Target, a YCII-related domain-containing protein from Actinomycetota: MKYAMLIYGDDSQWVDLPGEEKVKLRAEEMPRWVALFEELQKADPDVSGHELDGRTTAKVVRVRDGERIVTDGPFAETKEVVGGVFLADLPDLDEAIRLASQIPVAEMGSIEIRPVVQ

Starting minibinder, 94 residues: SEEKEELIRELAELYEELAEVLTEEEPDIDEIEEILDEYAETIEELKDEGESDLVIIWFEKEVLKLLKSFLGGEEEFEDLVEDFKKLIKEIKER

Here is the predicted structure of the unmutated complex.
């Protein structure tokens, strides 16, 4: 079954100049990201993953009474903002949860898992 | 494998080194180019060890994000990005 894994983190991962501490942590996480990508690709050779730019690049579009309304930033005021997505065909939800638990962001943020309508 | 793990460690170290140069008041373009060349060579070695294209592309994007974050919008920076992309493209086509 295909699952979407939506990666939510706080702004500090997606904005501006990484501080020395953030760069060091990112470098330390690199082997974990590699291991995760290898497992995802082994499970689904067609796995797709995309990282989204920071919240300051977001636009929200609504149409109300025929009027287009465009606002900056994410829809809701939240500490955690969507910053990435995986789409992977996995055996079941238990496997999806296991793999999501290995995403480094899961330790500081959240991973939302939803089946893709098929 | 132990070889892949060493190459991944080398890439992480080059990533940190690149960030240090980029955070200087006036980043040295020649030094940035040297780090990017070494990074691309290390990616080539990782690919030769059988690493997946998803991982190779991810390492490329991590460096591009650093460059964009620190030097975005400058013409001399765009040349660096283009040259790096050419190196990675050649590696992927082999």
């Amino acid at each position: 079954m295909k699952y979407a894994m939506l990666i939510y983190g706080d702004d500090s991962q997606w904005v501006d100049l990484p501080g020395e501490e953030k760069v060091k942590l990112r470098a330390e996480e690199m082997p974990r990201w590699v291991a995760l990508f290898e497992e995802l690709q082994k499970a689904d050779p067609d796995v797709s993953g995309h990282e989204l730019d920071g919240r300051t690049t977001a636009k929200v579009v609504r149409v109300r009474d025929g009027e287009r309304i465009v606002t900056d930033g994410p829809f809701a005021e939240t500490k955690e903002v969507v910053g990435g997505v995986f789409l992977a065909d996995l055996p079941d939800l238990d496997e999806a949860i296991r793999l999501a638990s290995q995403i480094p962001v899961a330790e500081m943020g959240s991973i939302e898992i939803r089946p893709v309508v098929q | 494998s132990e070889e892949k793990e060493e190459l991944i460690r080398e890439l992480a170290e080059l990533y940190e080194e690149l960030a240090e140069v980029l955070t200087e008041e006036e980043p040295d373009i020649d030094e940035i180019e040297e780090i990017l060349d070494e990074y691309a060579e290390t990616i080539e070695e990782l690919k030769d060890e059988g690493e997946s294209d998803l991982v190779i592309i991810w390492f490329e994007k991590e460096v591009l994000k650093l460059l964009k974050s620190f030097l975005g919008g400058e013409e001399e920076f765009e040349d660096l990005v283009e040259d790096f992309k050419k190196l990675i493209k050649e590696i992927k086509e082999r």

The site was a largely helical face of the target. Met30, Trp33, Val34 and Phe37 formed its hydrophobic core, with Val23, Arg26 and Ala27 toward one end and Glu38 and Gln41 toward the other. The binder covered it with its first and third helices and the loop leading into the third. All structures and outcomes here were computed, with binding judged from modelled interfaces and never measured.

The first step changed binder Ser52 to Gly and Leu54 to Met, and predicted binding was about the same. Met54, in the third helix, kept the contact with target Phe37, reached Val47 and Ser48, and made a backbone hydrogen bond to Gln41. In the loop, Gly52 gave up the serine's hydrogen bond to Gln41, so a gain and a loss may have cancelled. The starting design remained the parent sequence.

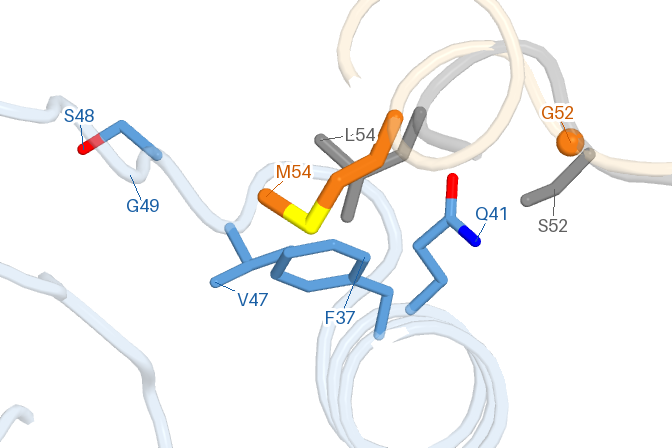
Binder Leu54 to Met and Ser52 to Gly near target Phe37, Gln41 and Val47, with old side chains gray, new ones orange and target residues blue. Here and below, any dashes link polar atoms that lie close in one sampled model; the description keeps to bonds found in a majority of the models.

With Ile8 to Leu and Tyr15 to Lys in the binder's first helix, computed binding went down sharply. Ile8 had touched target Pro31 and Val34, while Tyr15 had lain across Val23, Arg26 and Met30. The mutant could not be placed reliably, so its contacts were unknown. Replacing a broad ring with a positive charge beside Arg26 was a plausible cause.

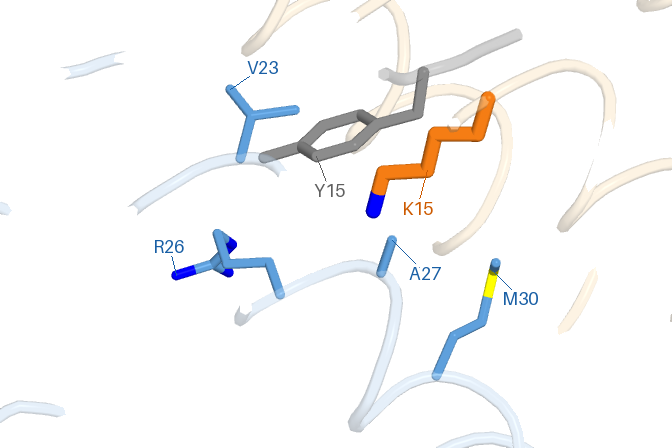
Binder Tyr15 to Lys, with target Val23, Arg26, Ala27 and Met30.

Binder Ala12 to Phe and Glu51 to Arg also made predicted binding much weaker. The small first-helix alanine had rested against target Ala27, whereas the ring met Met30, Pro31 and Val34, and binder Tyr15 lost target Val23 and Arg26. Bulk may have disturbed the seating of the helix. In the loop, Arg51 removed a like-charge pairing with target Glu38 but formed no salt bridge to it.

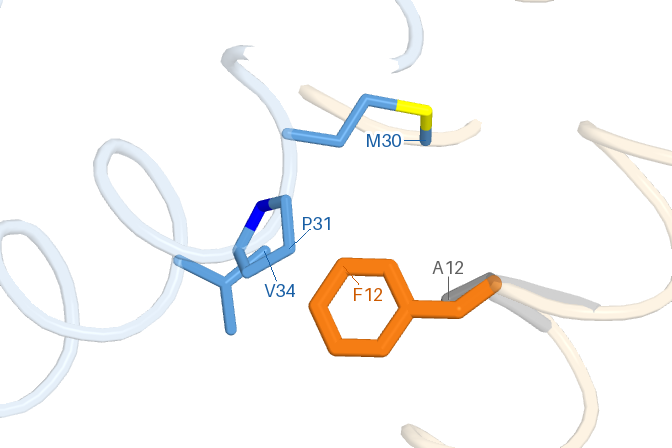
Binder Ala12 to Phe, overlaid near target Met30, Pro31 and Val34.

Next came Phe59 to Gly and Lys65 to Ala in the third helix, which were expected to reduce affinity greatly. Phe59 had covered target Met30 and Val34, and Lys65 had formed a salt bridge with target Glu51. Neither replacement kept a consistent contact. Glycine also tends to destabilize helices, which may have added to the cost.

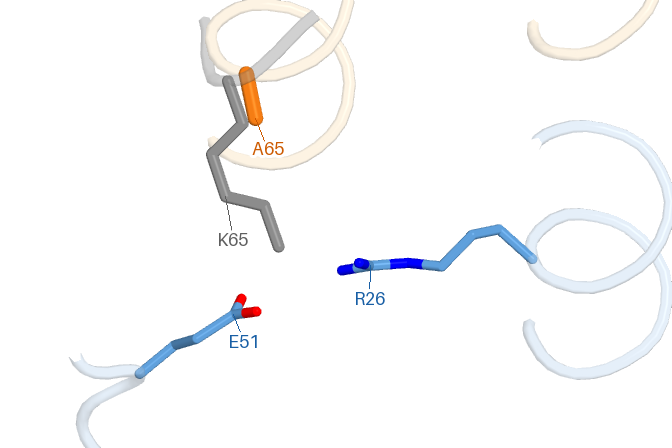
Binder Lys65 to Ala, with target Arg26 and Glu51.

When binder Glu51 went to Asn and Glu62 to Asp, computed binding fell steeply, and no dependable model of the complex emerged. Glu62, in the third helix, had touched target Met30 and formed a salt bridge with Arg26. Aspartate keeps the charge but is shorter and less suited to a helix, though its effect could not be separated from the loop mutation.

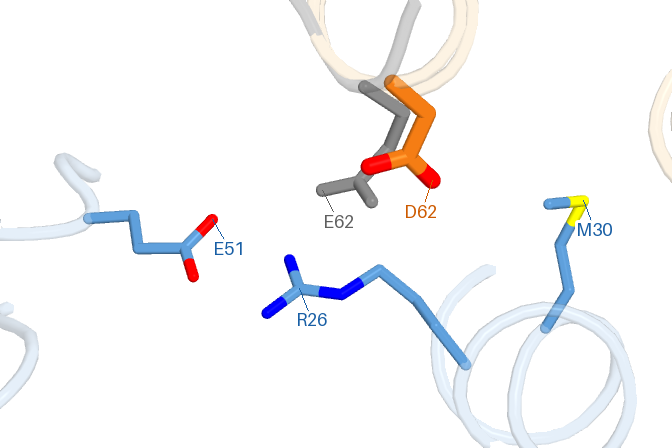
Binder Glu62 to Asp, with target Arg26, Met30 and Glu51.

The sixth step combined binder Glu16 to Val with Leu54 to Met, and predicted binding was stronger. The binder settled into a different position, where flexible Met54 reached past target Phe37 to Val47, Ser48, Gly49 and Phe86. Val16 only grazed target Ala27, which the glutamate had contacted, but it removed a charge from the first helix beside a nonpolar surface. Met54 had brought no net gain alongside Gly52, so neither mutation could take sole credit. Both were carried into the new parent sequence.

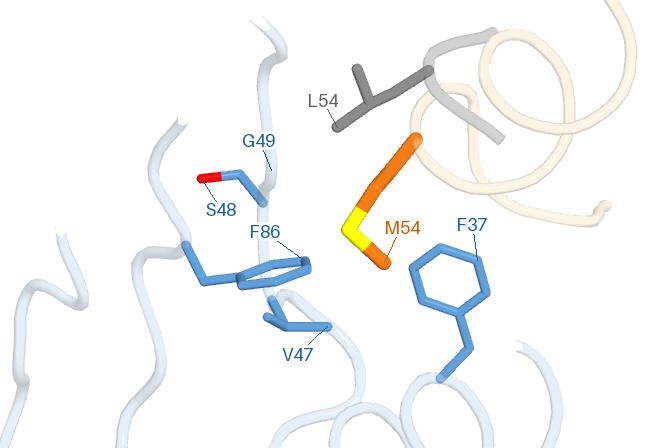
Binder Leu54 to Met, overlaid near target Phe37, Val47, Ser48, Gly49 and Phe86.

On that background, Met54 to Phe and Glu62 to Leu sent computed binding down. The ring at binder position 54 kept most of methionine's neighbours, exchanging target Phe86 for Gln41. Leu62 still touched target Arg26 but could not form a salt bridge, perhaps the more important loss.

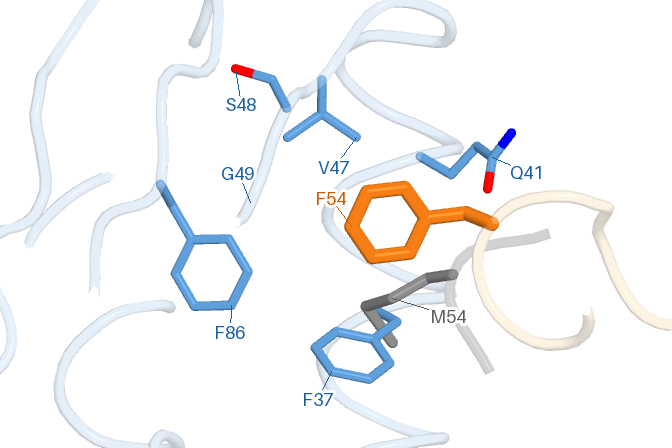
Binder Met54 to Phe, overlaid near target Phe37, Gln41, Val47 and Phe86.

Predicted binding was far weaker after binder Ala12 to Glu and Leu66 to Phe. In the parent sequence Ala12 now faced target Met30, and glutamate put a charge against Met30 and Pro31, a poor chemical match. In the third helix, Phe66 retained the leucine's contact with target Val23 but lost Arg26.

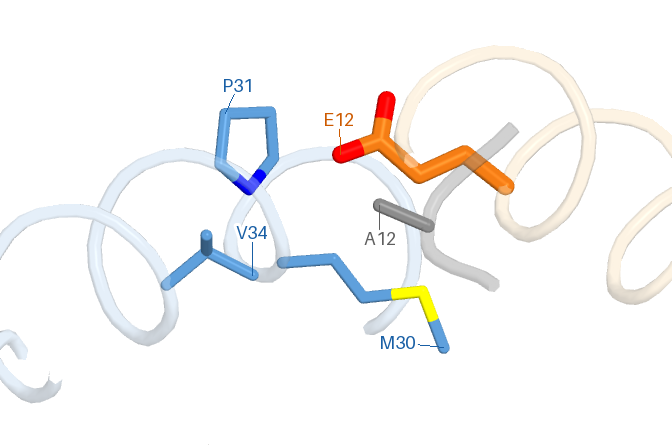
Binder Ala12 to Glu, with target Met30, Pro31 and Val34.

Changing binder Ala19 to Lys and Glu51 to Thr was expected to reduce affinity substantially. The first-helix lysine lay against hydrophobic target Val23, which alanine had only brushed. Thr51 lacked the hydrogen bond that binder Glu51 made to target Gln41 in this parent sequence. Either change could have hurt, and a new salt bridge from binder Lys4 to target Glu38 did not make up for them.

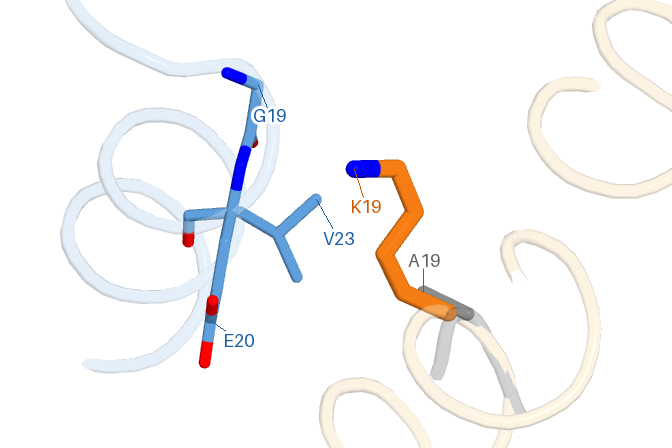
Binder Ala19 to Lys, overlaid near target Gly19, Glu20 and Val23.

Binder Ala19 to Met with Met54 to Trp left computed binding essentially level. Met19 reached target Glu20 and Val23, while Trp54 kept Phe37, Val47, Gly49 and Phe86 and added Gln41. As the binder repositioned, both sites apparently accommodated larger nonpolar groups without a net benefit. The parent sequence was kept.

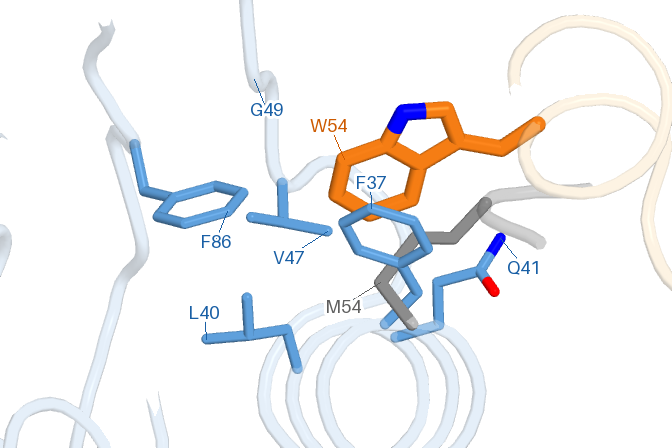
Binder Met54 to Trp, overlaid near target Phe37, Gln41, Val47 and Phe86.

Ala12 to Phe returned, this time with Ser52 to Lys, and predicted binding was much weaker. The binder's ring again met target Met30 and Pro31, and the binder moved. Lys52 touched target Gln41 without the serine's hydrogen bond. The recurring loss with different partners cast suspicion on bulk at position 12.

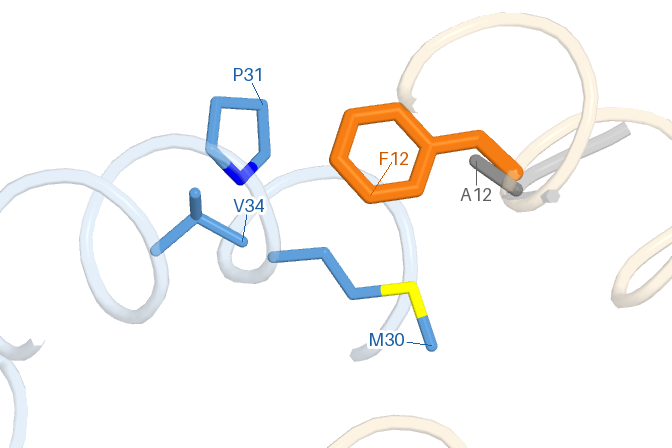
Binder Ala12 to Phe, overlaid beside target Met30, Pro31 and Val34.

Computed binding went down when binder Glu51 and Lys65 both became Leu. Leu51 gave up the hydrogen bond to target Gln41 and only skimmed Val34 and Glu38. Leu65 lost both the contact with target Arg26 and the salt bridge to target Glu51. These polar edges seemed to offer leucine little in return.

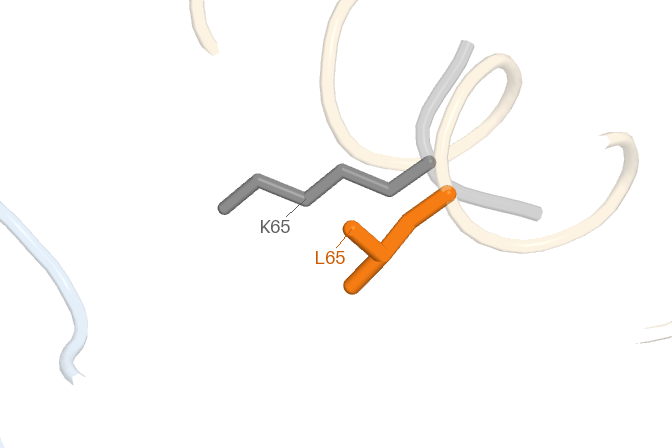
Binder Lys65 to Leu in an overlay, with no target residue near enough to be drawn.

Two aromatic swaps in the binder, Tyr15 to Trp and Phe59 to Tyr, were expected to reduce affinity severely. Trp15 retained target Arg26, Ala27 and Met30, but Tyr59 lost Met30 and hardly reached Val34. A hydroxyl may have been unwelcome in this hydrophobic core, or the larger tryptophan may have nudged the first helix, whose Ala12 also lost Met30.

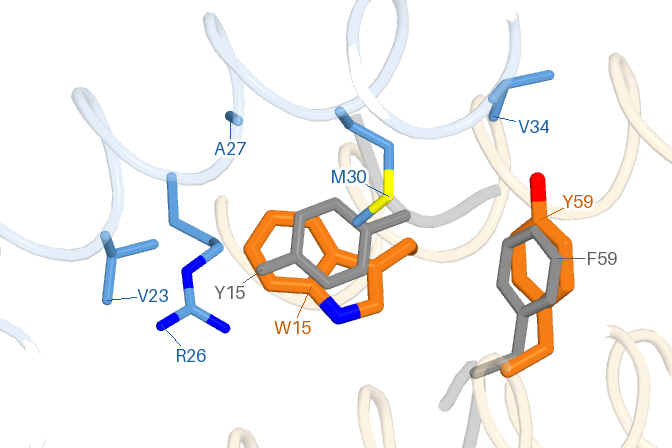
Binder Tyr15 to Trp and Phe59 to Tyr, with target Arg26, Ala27, Met30 and Val34.

After binder Ile8 to Leu and Phe70 to Trp, predicted binding was little changed. Leu8 loosened the contact with target Val34, and Trp70, late in the third helix, did likewise with Val23. Neither contact appeared essential. This tolerance of Leu8, although on a different parent sequence, pointed toward Lys15 as the trouble in the second step.

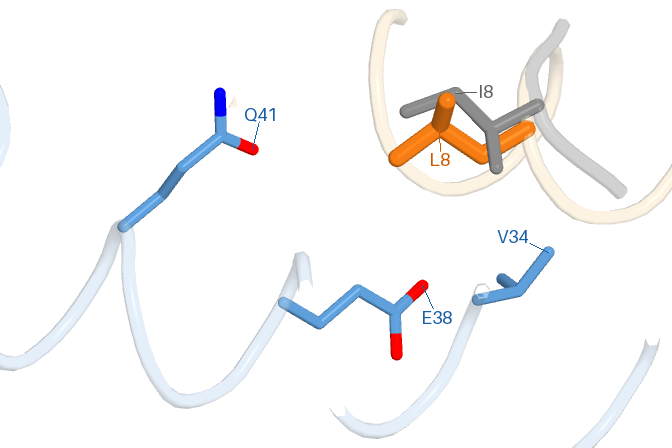
Binder Ile8 to Leu, with target Val34, Glu38 and Gln41.

Binder Glu5 to Arg and Ser69 to Phe made no appreciable difference to computed binding. In the first helix, Arg5 turned a like-charge pairing with target Glu38 into a salt bridge. Phe69 spread over target Pro18, Gly19, Glu20 and Val23 but gave up the serine's hydrogen bond to Arg26. Binder Lys65 and Leu66 also lost Arg26, which may have offset the gains.

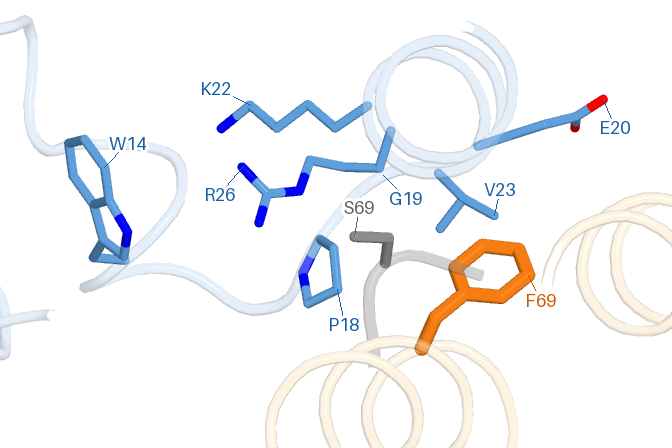
Binder Ser69 to Phe, with target Pro18, Gly19, Glu20, Val23 and Arg26.

The conservative pair Tyr15 to Phe and Glu62 to Asp made predicted binding far weaker. The binder shifted, yet Phe15 still touched target Arg26 and Met30, exchanging Ala27 for Val23, and Asp62 kept the salt bridge to Arg26. The contacts did not explain so large a loss.

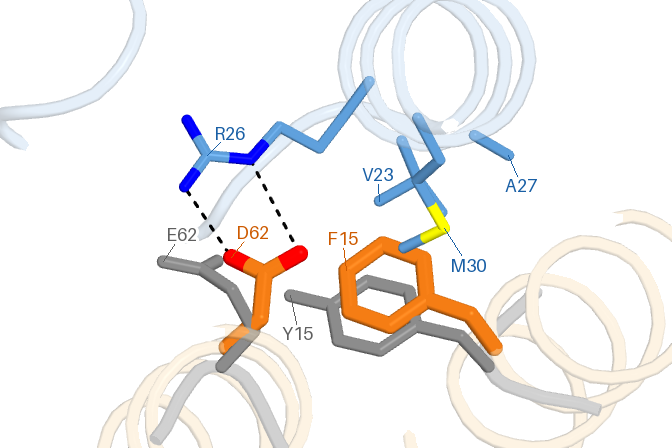
Binder Tyr15 to Phe and Glu62 to Asp, overlaid near target Val23, Arg26, Ala27 and Met30.

With binder Ala12 to Tyr and Ala19 to Phe, computed binding dropped heavily. Tyr12 met target Ala27 in place of Met30, and Phe19 reached Gly19, Glu20 and Val23. Two rigid rings on the same face may have kept the first helix from seating closely. Position 12 was the stronger suspect, since position 19 had accepted methionine.

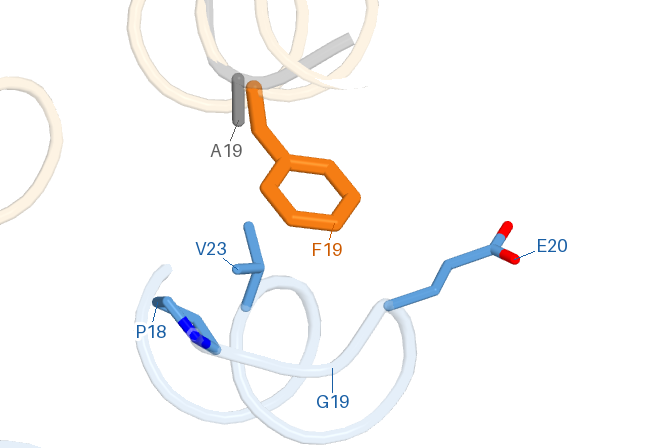
Binder Ala19 to Phe, overlaid near target Pro18, Gly19, Glu20 and Val23.

In the third helix, Trp58 to Tyr and Phe70 to Gln were expected to enhance affinity. Tyr58 covered the same target Met30, Trp33 and Phe37 as tryptophan, while Gln70 let go of Val23. The binder repositioned, its Lys4 forming a salt bridge with target Glu38, Ile8 regaining Pro31 and Ala12 returning to Ala27. The smaller ring may have allowed a better fit, but neither mutation was tested alone. Both were kept.

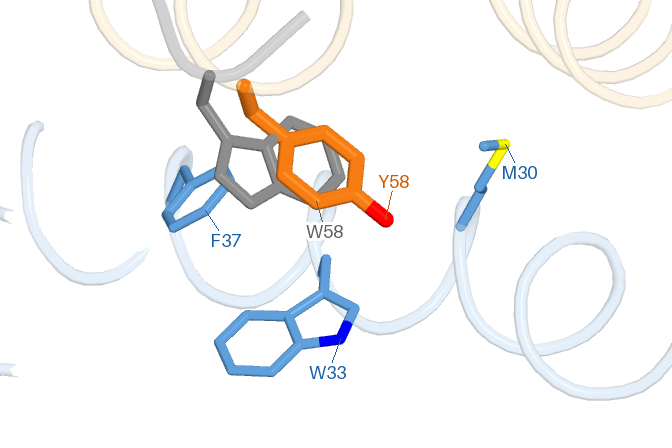
Binder Trp58 to Tyr, with target Met30, Trp33 and Phe37.

That design was the best overall, with a confidently modelled interface and stronger predicted binding than the start. It carried Glu16 to Val, Leu54 to Met, Trp58 to Tyr and Phe70 to Gln.

Final sequence: SEEKEELIRELAELYVELAEVLTEEEPDIDEIEEILDEYAETIEELKDEGESDMVIIYFEKEVLKLLKSQLGGEEEFEDLVEDFKKLIKEIKER

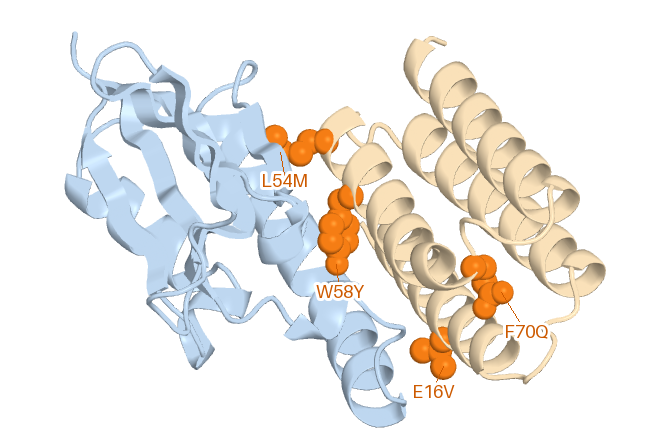
The final complex, with the target pale blue, the binder pale orange and side chains that differ from the start as orange spheres.

The predictions favored a hydrophobic third-helix face over target Met30, Trp33, Val34 and Phe37, built from binder Val55, Tyr58 and Phe59, with Met54 extending toward target Val47 and Ser48. On the first helix they favored Ile8 or leucine near target Val34, a small Ala12 opposite Ala27, Tyr15 across Val23, Arg26 and Met30, and nonpolar residues such as Val16 and Ala19 near Val23. Binder position 70 did not need a ring.

Around that core, the preferred design kept binder Glu51 and Glu62, despite nearby target acids, and used Ser52 to hydrogen bond with target Gln41. Binder Lys4, Lys65 and Lys68 paired with target Glu38, Glu51 and Asp53, respectively. Because mutations always came in pairs, individual preferences remained inferences. With that caution, the predictions argued against bulk or charge at binder position 12, replacing Tyr15 or Phe59 even with similar rings, altering Glu51 or Glu62, and removing the charge of Lys65.